# A minibinder for V-type ATP synthase subunit F

The target is V-type ATP synthase subunit F: MSVAVIGDQTFVTGFELIGAKGFRVREAEEARKVLAELIASERYRLIILPERFTAATAEIRMQVLREGRVWPVFAIVPDLTKIKGKRLDELKSNISFAIGAKLYEE

The starting binder is: DSLSDEFEKMAKKFKDKKVQKKALKVAKLADKLEKKLEKDDDDDKKDKKMNILLMVGPGLPILYKNKRIDKELKIEILDNMITTLEEAINQ

Predicted starting complex, target first:
């Protein structure tokens, strides 16, 4: 599948459920290094990142746009993994927020 | 509004007929999974179903809002969502 996700264990595992290839990192600096490798590989059309890595990856993502590349596309997703998983009303609220949220594209 | 209504509303925004049909199927299956979740009395089964719904939620806006994602990739992602939802419903 040509979709990758970079994040912590919980974030990555969630997106692996819908078919993304997961890349587990612990901090923003590691995310930047992994992102550079994924871009250079040319294997992925879409790379999903949690919002907390926006600043650390911004320059690399902007360079892809400046080069006029069609791939990869970047999706910045709010951190949705704070749910404890046992409250249906909290789940509904987080999903409604994600549906209404402005997902960043650069 | 219910989760089902929100998923269906987003699914109807897709302009390509094949993509929309698959997105509507995702919305229907998510509704069915939500209803099974409400009836389930096993905490582990509930948590698994909740996690699946949580990841389907941002998946639809990603596909709709990112205009640089082509039709083939959208269909591939939607097909994976459908498979995952169908498997979870049968649990």
């Amino acid at each position: 599948m040509s979709v990758a996700v970079i994040g912590d264990q919980t974030f990555v595992t969630g997106f692996e459920l819908i078919g993304a290839k997961g890349f587990r990192v612990r901090e923003a600096e590691e995310a930047r290094k992994v992102l550079a490798e994924l871009i250079a590989s040319e294997r992925y059309r879409l790379i999903i990142l949690p919002e907390r890595f926006t600043a650390a990856t911004a320059e690399i993502r902007m360079q892809v746009l400046r080069e006029g590349r069609v791939w990869p596309v970047f999706a910045i997703v709010p951190d949705l993994t704070k749910i404890k998983g046992k409250r249906l009303d909290e789940l509904k609220s987080n999903i409604s927020f994600a549906i209404g949220a402005k997902l960043y594209e650069e | 509004d219910s989760l089902s209504d929100e998923f269906e509303k987003m699914a109807k925004k897709f302009k390509d007929k094949k993509v929309q049909k698959k997105a509507l199927k995702v919305a229907k299956l998510a509704d069915k999974l939500e209803k099974k979740l409400e009836k389930d009395d096993d905490d582990d089964k509930k948590d698994k179903k909740m996690n699946i719904l949580l990841m389907v939620g941002p998946g639809l806006p990603i596909l709709y809002k990112n205009k640089r994602i082509d039709k083939e990739l959208k269909i591939e992602i939607l097909d994976n969502m459908i498979t995952t939802l169908e498997e979870a419903i049968n649990q």

Every structure and outcome here is a computed view of the interface, not a laboratory measurement.

## The binder's loop and its flanking helices

Step 1, Leu3Phe/Leu54Ile/Asn66Gly/Arg68Asp, leaves the predicted hold on the target far looser than that of the starting design, our first baseline. Originally, both binder leucines meet the target's 91–95 stretch, loop residues Asn66 and Arg68 lie against target Val73, and Arg68 hydrogen-bonds to the backbone of target Arg69 and Val70. Aspartate's side chain cannot donate such bonds, but the variant cannot be placed reliably, and no single swap can be blamed.

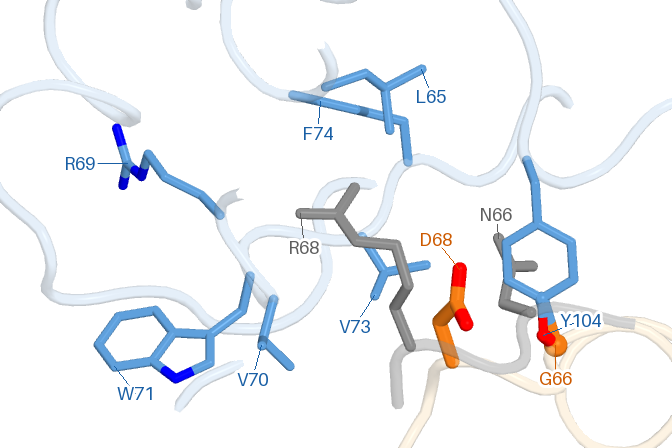
Arg68Asp and Asn66Gly near target Arg69, Val70 and Val73, with old side chains gray, new ones orange and target residues blue. Only one of the repeated predictions is pictured each time, with dashes for its possible hydrogen bonds; the text goes by what most predictions agree on, which may be fewer bonds.

Carrying Thr84Ser, the modelled complex in step 2 appears about as stable as the baseline. Either residue at this helix 4 position hydrogen-bonds to the backbone of target Leu17, so threonine's methyl group seems dispensable. The baseline stays.

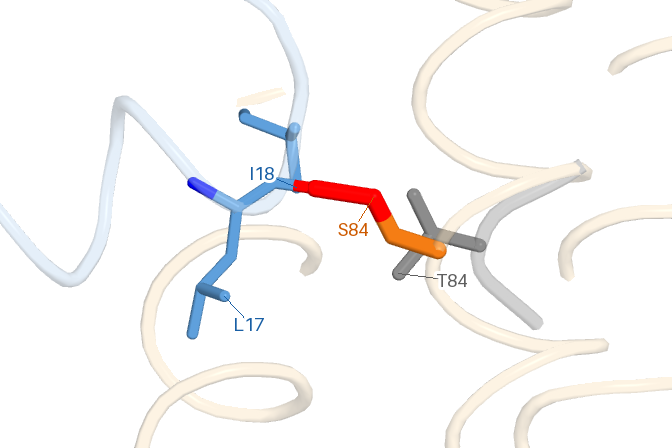
Thr84Ser beside target Leu17 and Ile18.

Step 3 examines binding for Phe7Val/Met50Val/Asn66Gln/Asp70Ala, and the prediction is rough parity with the baseline. The smaller valines give up target Ile95, Gly85 and Lys86, and Ala70 forfeits a salt bridge to target Arg45. The longer Gln66 adds a hydrogen bond to the backbone of target Phe74. Gains and losses may cancel; nothing is kept.

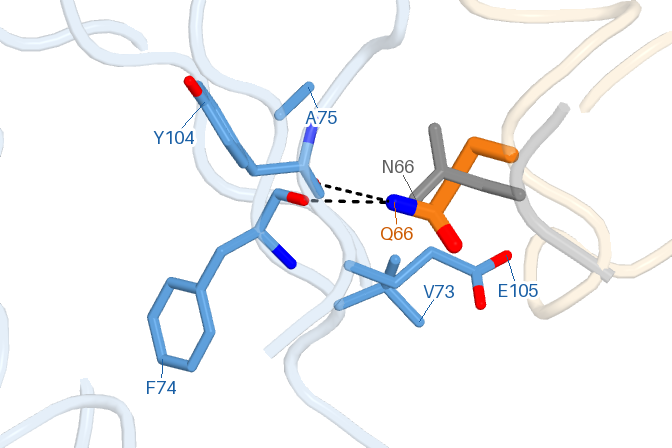
Asn66Gln near target Val73, Phe74 and Glu105.

In step 4, the Pro61Arg substitution enhances predicted affinity and enters the baseline. The proline, in helix 3, rests against target Ile99 and Leu103, whereas the arginine finds no consistent partner. The binder shifts, bringing its Ile62 onto target Phe15 and Ile48 while loosening contact with target Leu91 and Ile95. Proline disrupts helical hydrogen bonding, so the benefit may come from removing it.

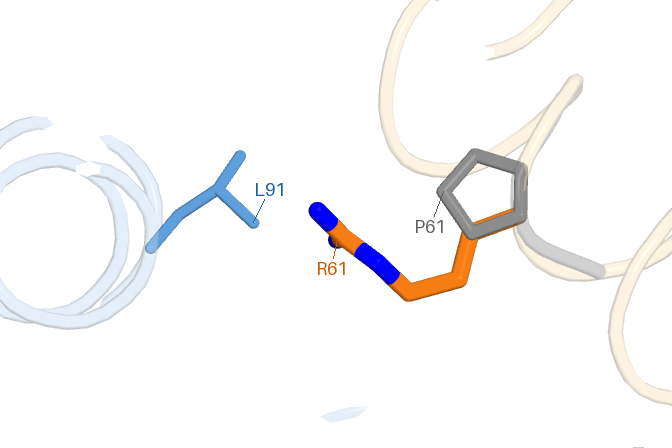
Pro61Arg and target Leu91, with the old binder laid onto the new pose.

Step 5 puts Lys65Ser/Asn66Gly/Arg68Ile/Ile69Ser at the end of helix 3 and in the loop: likely a poorer binder than the baseline, by prediction. Positions 65 and 66 make little contact before or after. Ile68 finds target Leu46 but lacks arginine's bonds to the target backbone, and Ser69 abandons target Leu46 and Val73. The pose shifts, and the loop has plausibly lost both polar and hydrophobic anchors.

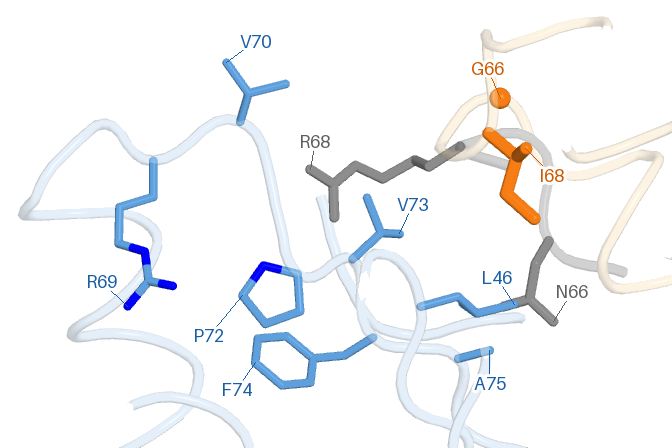
Arg68Ile and Asn66Gly near target Leu46, Arg69, Val70 and Val73.

In step 6, the computed outcome of Leu54Tyr/Gly59Leu/Asn66Phe/Arg68Phe for target engagement is a large loss. In a shifted pose, Tyr54 covers target Leu80, Ile83 and Leu91, and Leu59 meets target Phe15 and Ile18, where their predecessors only graze the surface. Both phenylalanines lean on target Val73. The added hydrophobic contact does not pay, perhaps because the bulk displaces the binder or because Arg68's hydrogen bonds are gone again.

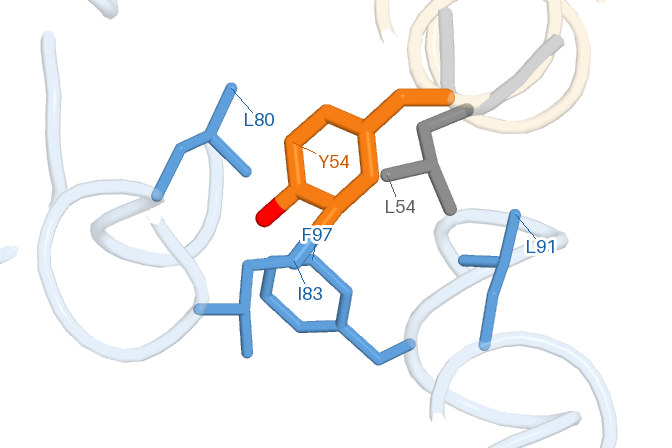
Leu54Tyr near target Leu80, Ile83 and Leu91, with the old binder laid onto the new pose.

## The helical faces of the binder

Step 7, Met81Ile/Thr84Ser, leaves the predicted hold tighter than the baseline's, and both helix 4 swaps are kept. Each position retains its partner, target Ile18 and the target Leu17 backbone respectively. Elsewhere, binder Met50 and Met55 pick up target Leu91 and Ile18, and binder Glu76 bonds to the backbone of target Ser2. Thr84Ser alone is neutral on the starting design, which hints that the more rigid isoleucine helps, though the background has changed.

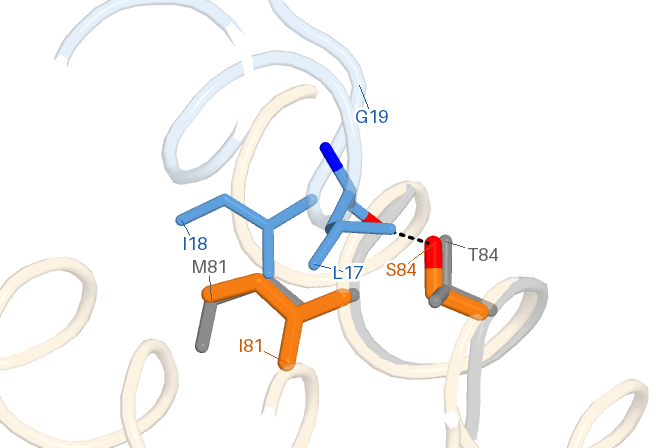
Met81Ile and Thr84Ser near target Leu17, Ile18 and Gly19, with the old binder laid onto the new pose.

Carrying Leu3Ile/Asn51Gln/Pro58Leu/Gly59Ala, the modelled complex in step 8 appears more stable than the baseline, and all four swaps go forward. In helix 1, Ile3 adds target Leu91 and Lys92 to the existing Ile95 contact. In helix 3, Gln51 settles against target Leu17, which asparagine only brushes, and Leu58 reaches target Leu80 as well as Phe15. Ala59, like glycine, just skims target Ile18. Replacing proline and glycine may also steady the helix, but this step cannot apportion the credit.

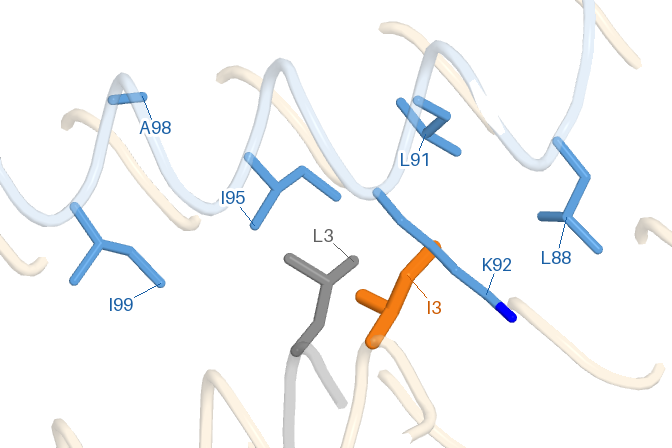
Leu3Ile near target Leu91, Lys92 and Ile95.

Step 9 examines binding for Leu73Ile, and the prediction is a loss relative to the baseline. Both isomers sit against target Arg45 from helix 4, so the local contact does not explain it. Farther away, binder Lys48 leaves target Leu17, and binder Arg61, by now engaged in the baseline, leaves target Gly100 and Leu103.

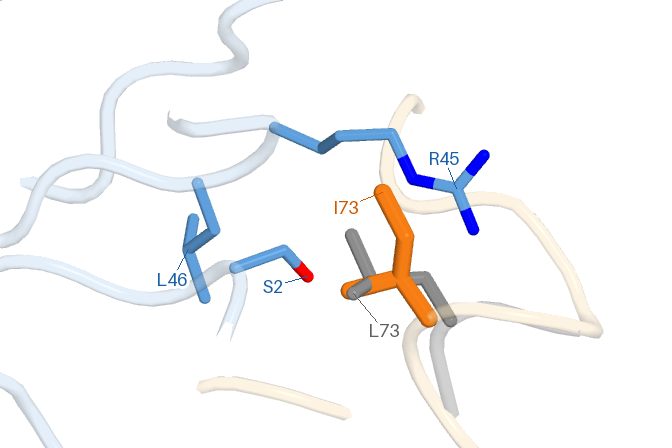
Leu73Ile near target Ser2, Arg45 and Leu46.

In step 10, the Leu37Ile/Glu38Gln/Arg61Leu/Ile69Thr substitutions reduce predicted affinity. The baseline's Arg61 hydrogen-bonds to the backbone of target Ile99 and Ala101, at a helix end where free carbonyls would suit a positive side chain. Leu61 offers only nonpolar contact with target Ala98 and Ile99. Meanwhile, position 37 stays marginal, Gln38 slackens against target Leu88, and Thr69 loses target Leu46, so several swaps may contribute.

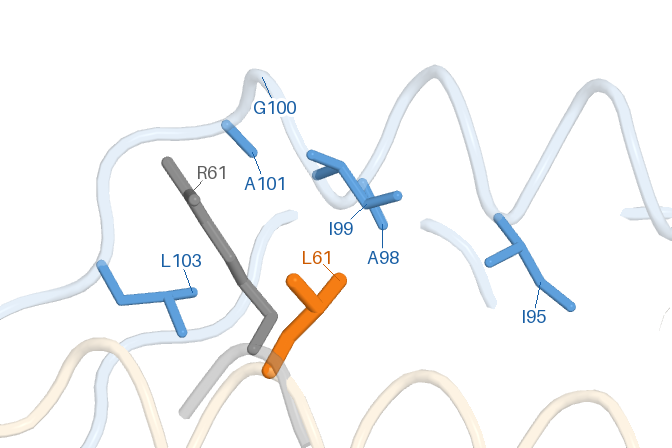
Arg61Leu near target Ala98, Ile99, Ala101 and Leu103.

## Around target Val73 and Arg45

Step 11 introduces Gln51Leu/Arg68Met: expected to be a poorer binder than the baseline. Leu51 keeps target Leu17 and adds Gly14. Met68 preserves arginine's contact with target Leu65 and Val73 but not its bond to the target Arg69 backbone, and binder Arg61 loses its backbone bonds too. Packing alone may be insufficient at 68, although the other swap could share the blame.

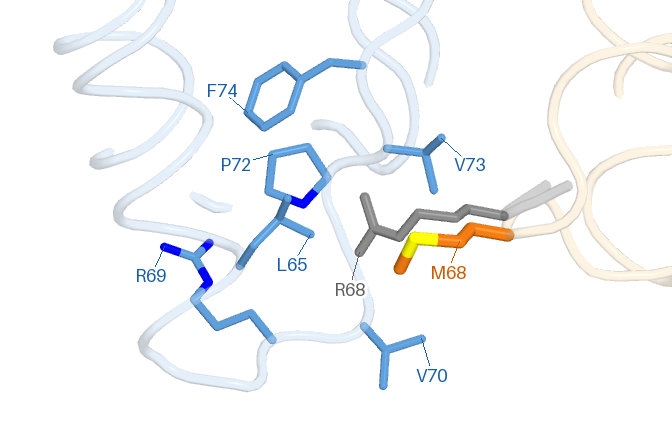
Arg68Met near target Leu65, Arg69 and Val73.

In step 12, the computed outcome of Lys18Glu/Gln51Asn/Ala59Gly/Arg68Lys for engagement is a loss. Binder position 18 has no lasting target contact either way, and 59 remains peripheral. Asn51 draws back from target Leu17, while Lys68 keeps target Val73 but loses Leu65 and the Arg69 backbone bond. Positive charge alone apparently does not reproduce arginine's contacts.

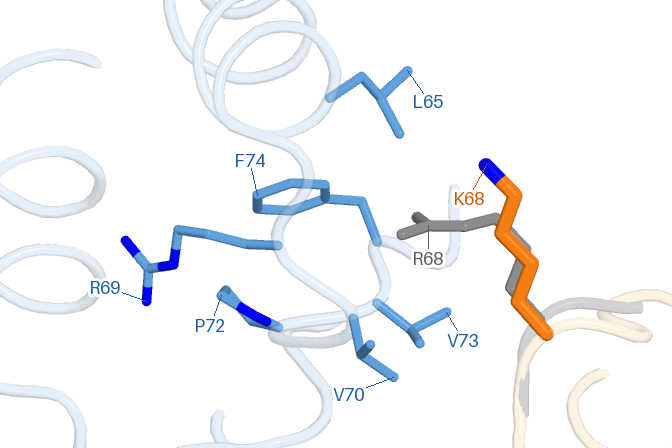
Arg68Lys near target Leu65, Arg69 and Val73.

Step 13, Arg68Trp, leaves the predicted hold far looser than the baseline's. Here the loop position changes alone. Tryptophan loses target Leu65 and the bond to the target Arg69 backbone, and scarcely reaches target Val73. The site seems to want a long, flexible stem tipped with a guanidinium group, a reading consistent with the earlier replacements.

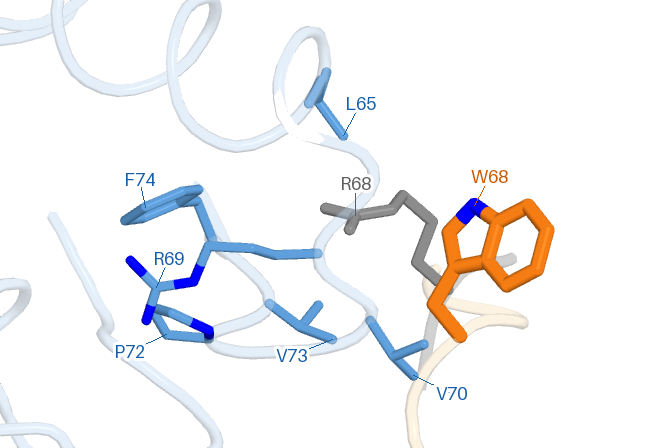
Arg68Trp near target Leu65, Arg69 and Val73.

Carrying Asp70Trp, the modelled complex in step 14 appears less stable than the baseline. The loop trades its salt bridge with target Arg45 for packing against target Arg45, Val70 and Trp71, and binder Arg61 loses its bond to target Ile99. Since alanine is tolerated here within step 3's combination, the ring's bulk may matter more than the missing charge.

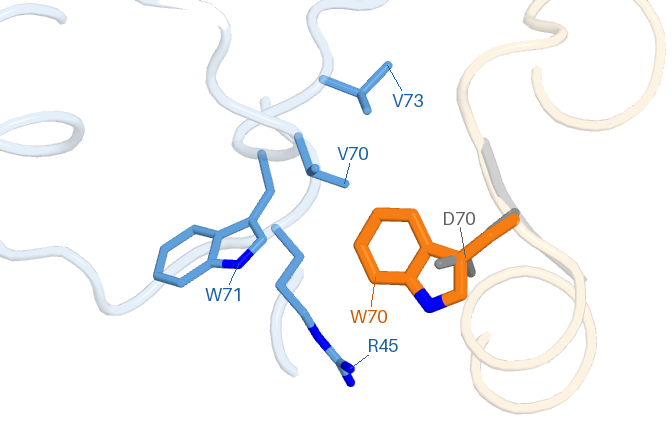
Asp70Trp near target Arg45, Val70 and Trp71.

## The target's N-terminus and Leu17

Step 15 examines binding for Glu76Tyr, and the prediction is a loss against the baseline. From helix 4, the glutamate lies along target Met1 and hydrogen-bonds to both backbone and side chain of target Ser2. Tyrosine makes only glancing contact there, suggesting that a carboxylate suits these donors better than an aromatic ring.

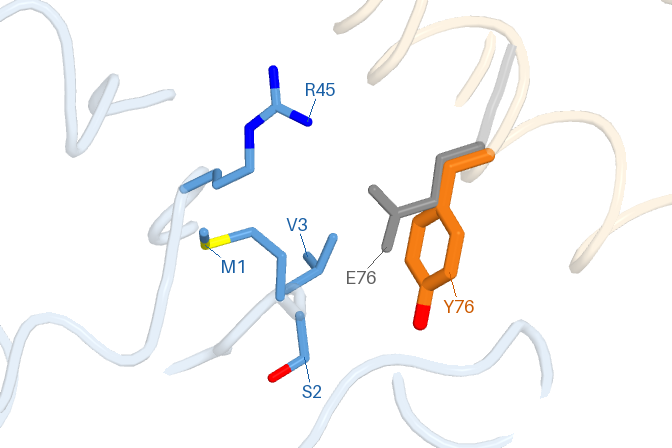
Glu76Tyr near target Met1, Ser2 and Val3.

In step 16, the Gln51Asn substitution reduces predicted affinity. This reverses one swap from step 8 in isolation. The amide remains, but the shorter side chain hardly meets target Leu17, and binder Lys48 loses that residue too. Reach is probably what glutamine contributes.

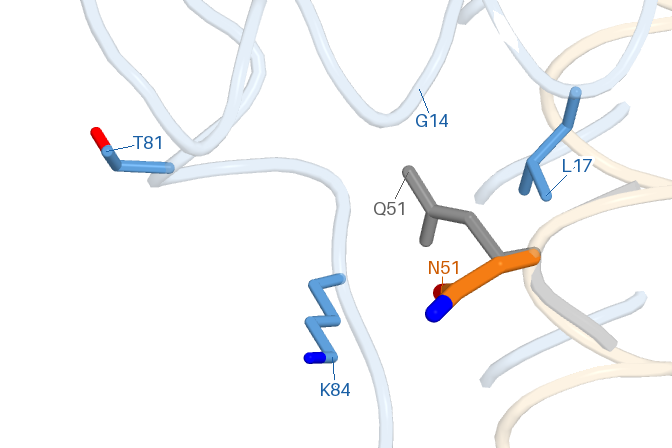
Gln51Asn near target Gly14, Leu17 and Thr81.

## The whole interface

The best design is the baseline from step 8, predicted to bind far better than the start, with a confidently modelled interface. It carries Leu3Ile/Asn51Gln/Pro58Leu/Gly59Ala/Pro61Arg/Met81Ile/Thr84Ser.

Its sequence is: DSISDEFEKMAKKFKDKKVQKKALKVAKLADKLEKKLEKDDDDDKKDKKMQILLMVGLALRILYKNKRIDKELKIEILDNIITSLEEAINQ

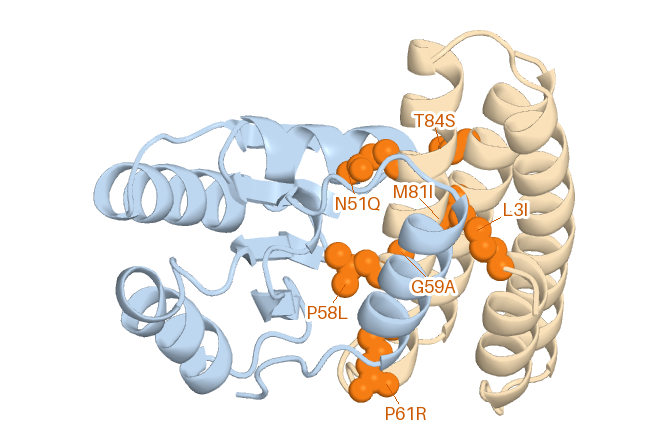
The final complex, with the target pale blue, the binder pale orange and side chains that differ from the start as orange spheres.

The predictions favor a hydrophobic binder face over the target's nonpolar helical surfaces. Binder Ile3, Phe7, Met50 and Leu54 cover the target helix from Leu91 to Ile99, while binder Met55, Leu58, Ile62 and Ile81 gather around target Phe15 and Ile18. Both steps that remove a proline from helix 3 improve predicted binding.

Around that face, they favor polar side chains with enough reach. Arg68 is the clearest case, lying along target Leu65 and Val73 while bonding to the target backbone; every variant lacking it fares worse. Also favored are Glu76 at target Ser2, Gln51 rather than asparagine at target Leu17, and, less cleanly isolated, Arg61 at the target's helix end. Binder position 73 prefers leucine to isoleucine, whereas 84 accepts serine or threonine.

The predictions disfavor tryptophan at binder positions 68 and 70, tyrosine at 76 and, on the evidence of combined swaps only, small polar residues at 69. Extra hydrophobic contact is no dependable substitute for a well-placed hydrogen bond to this target's backbone.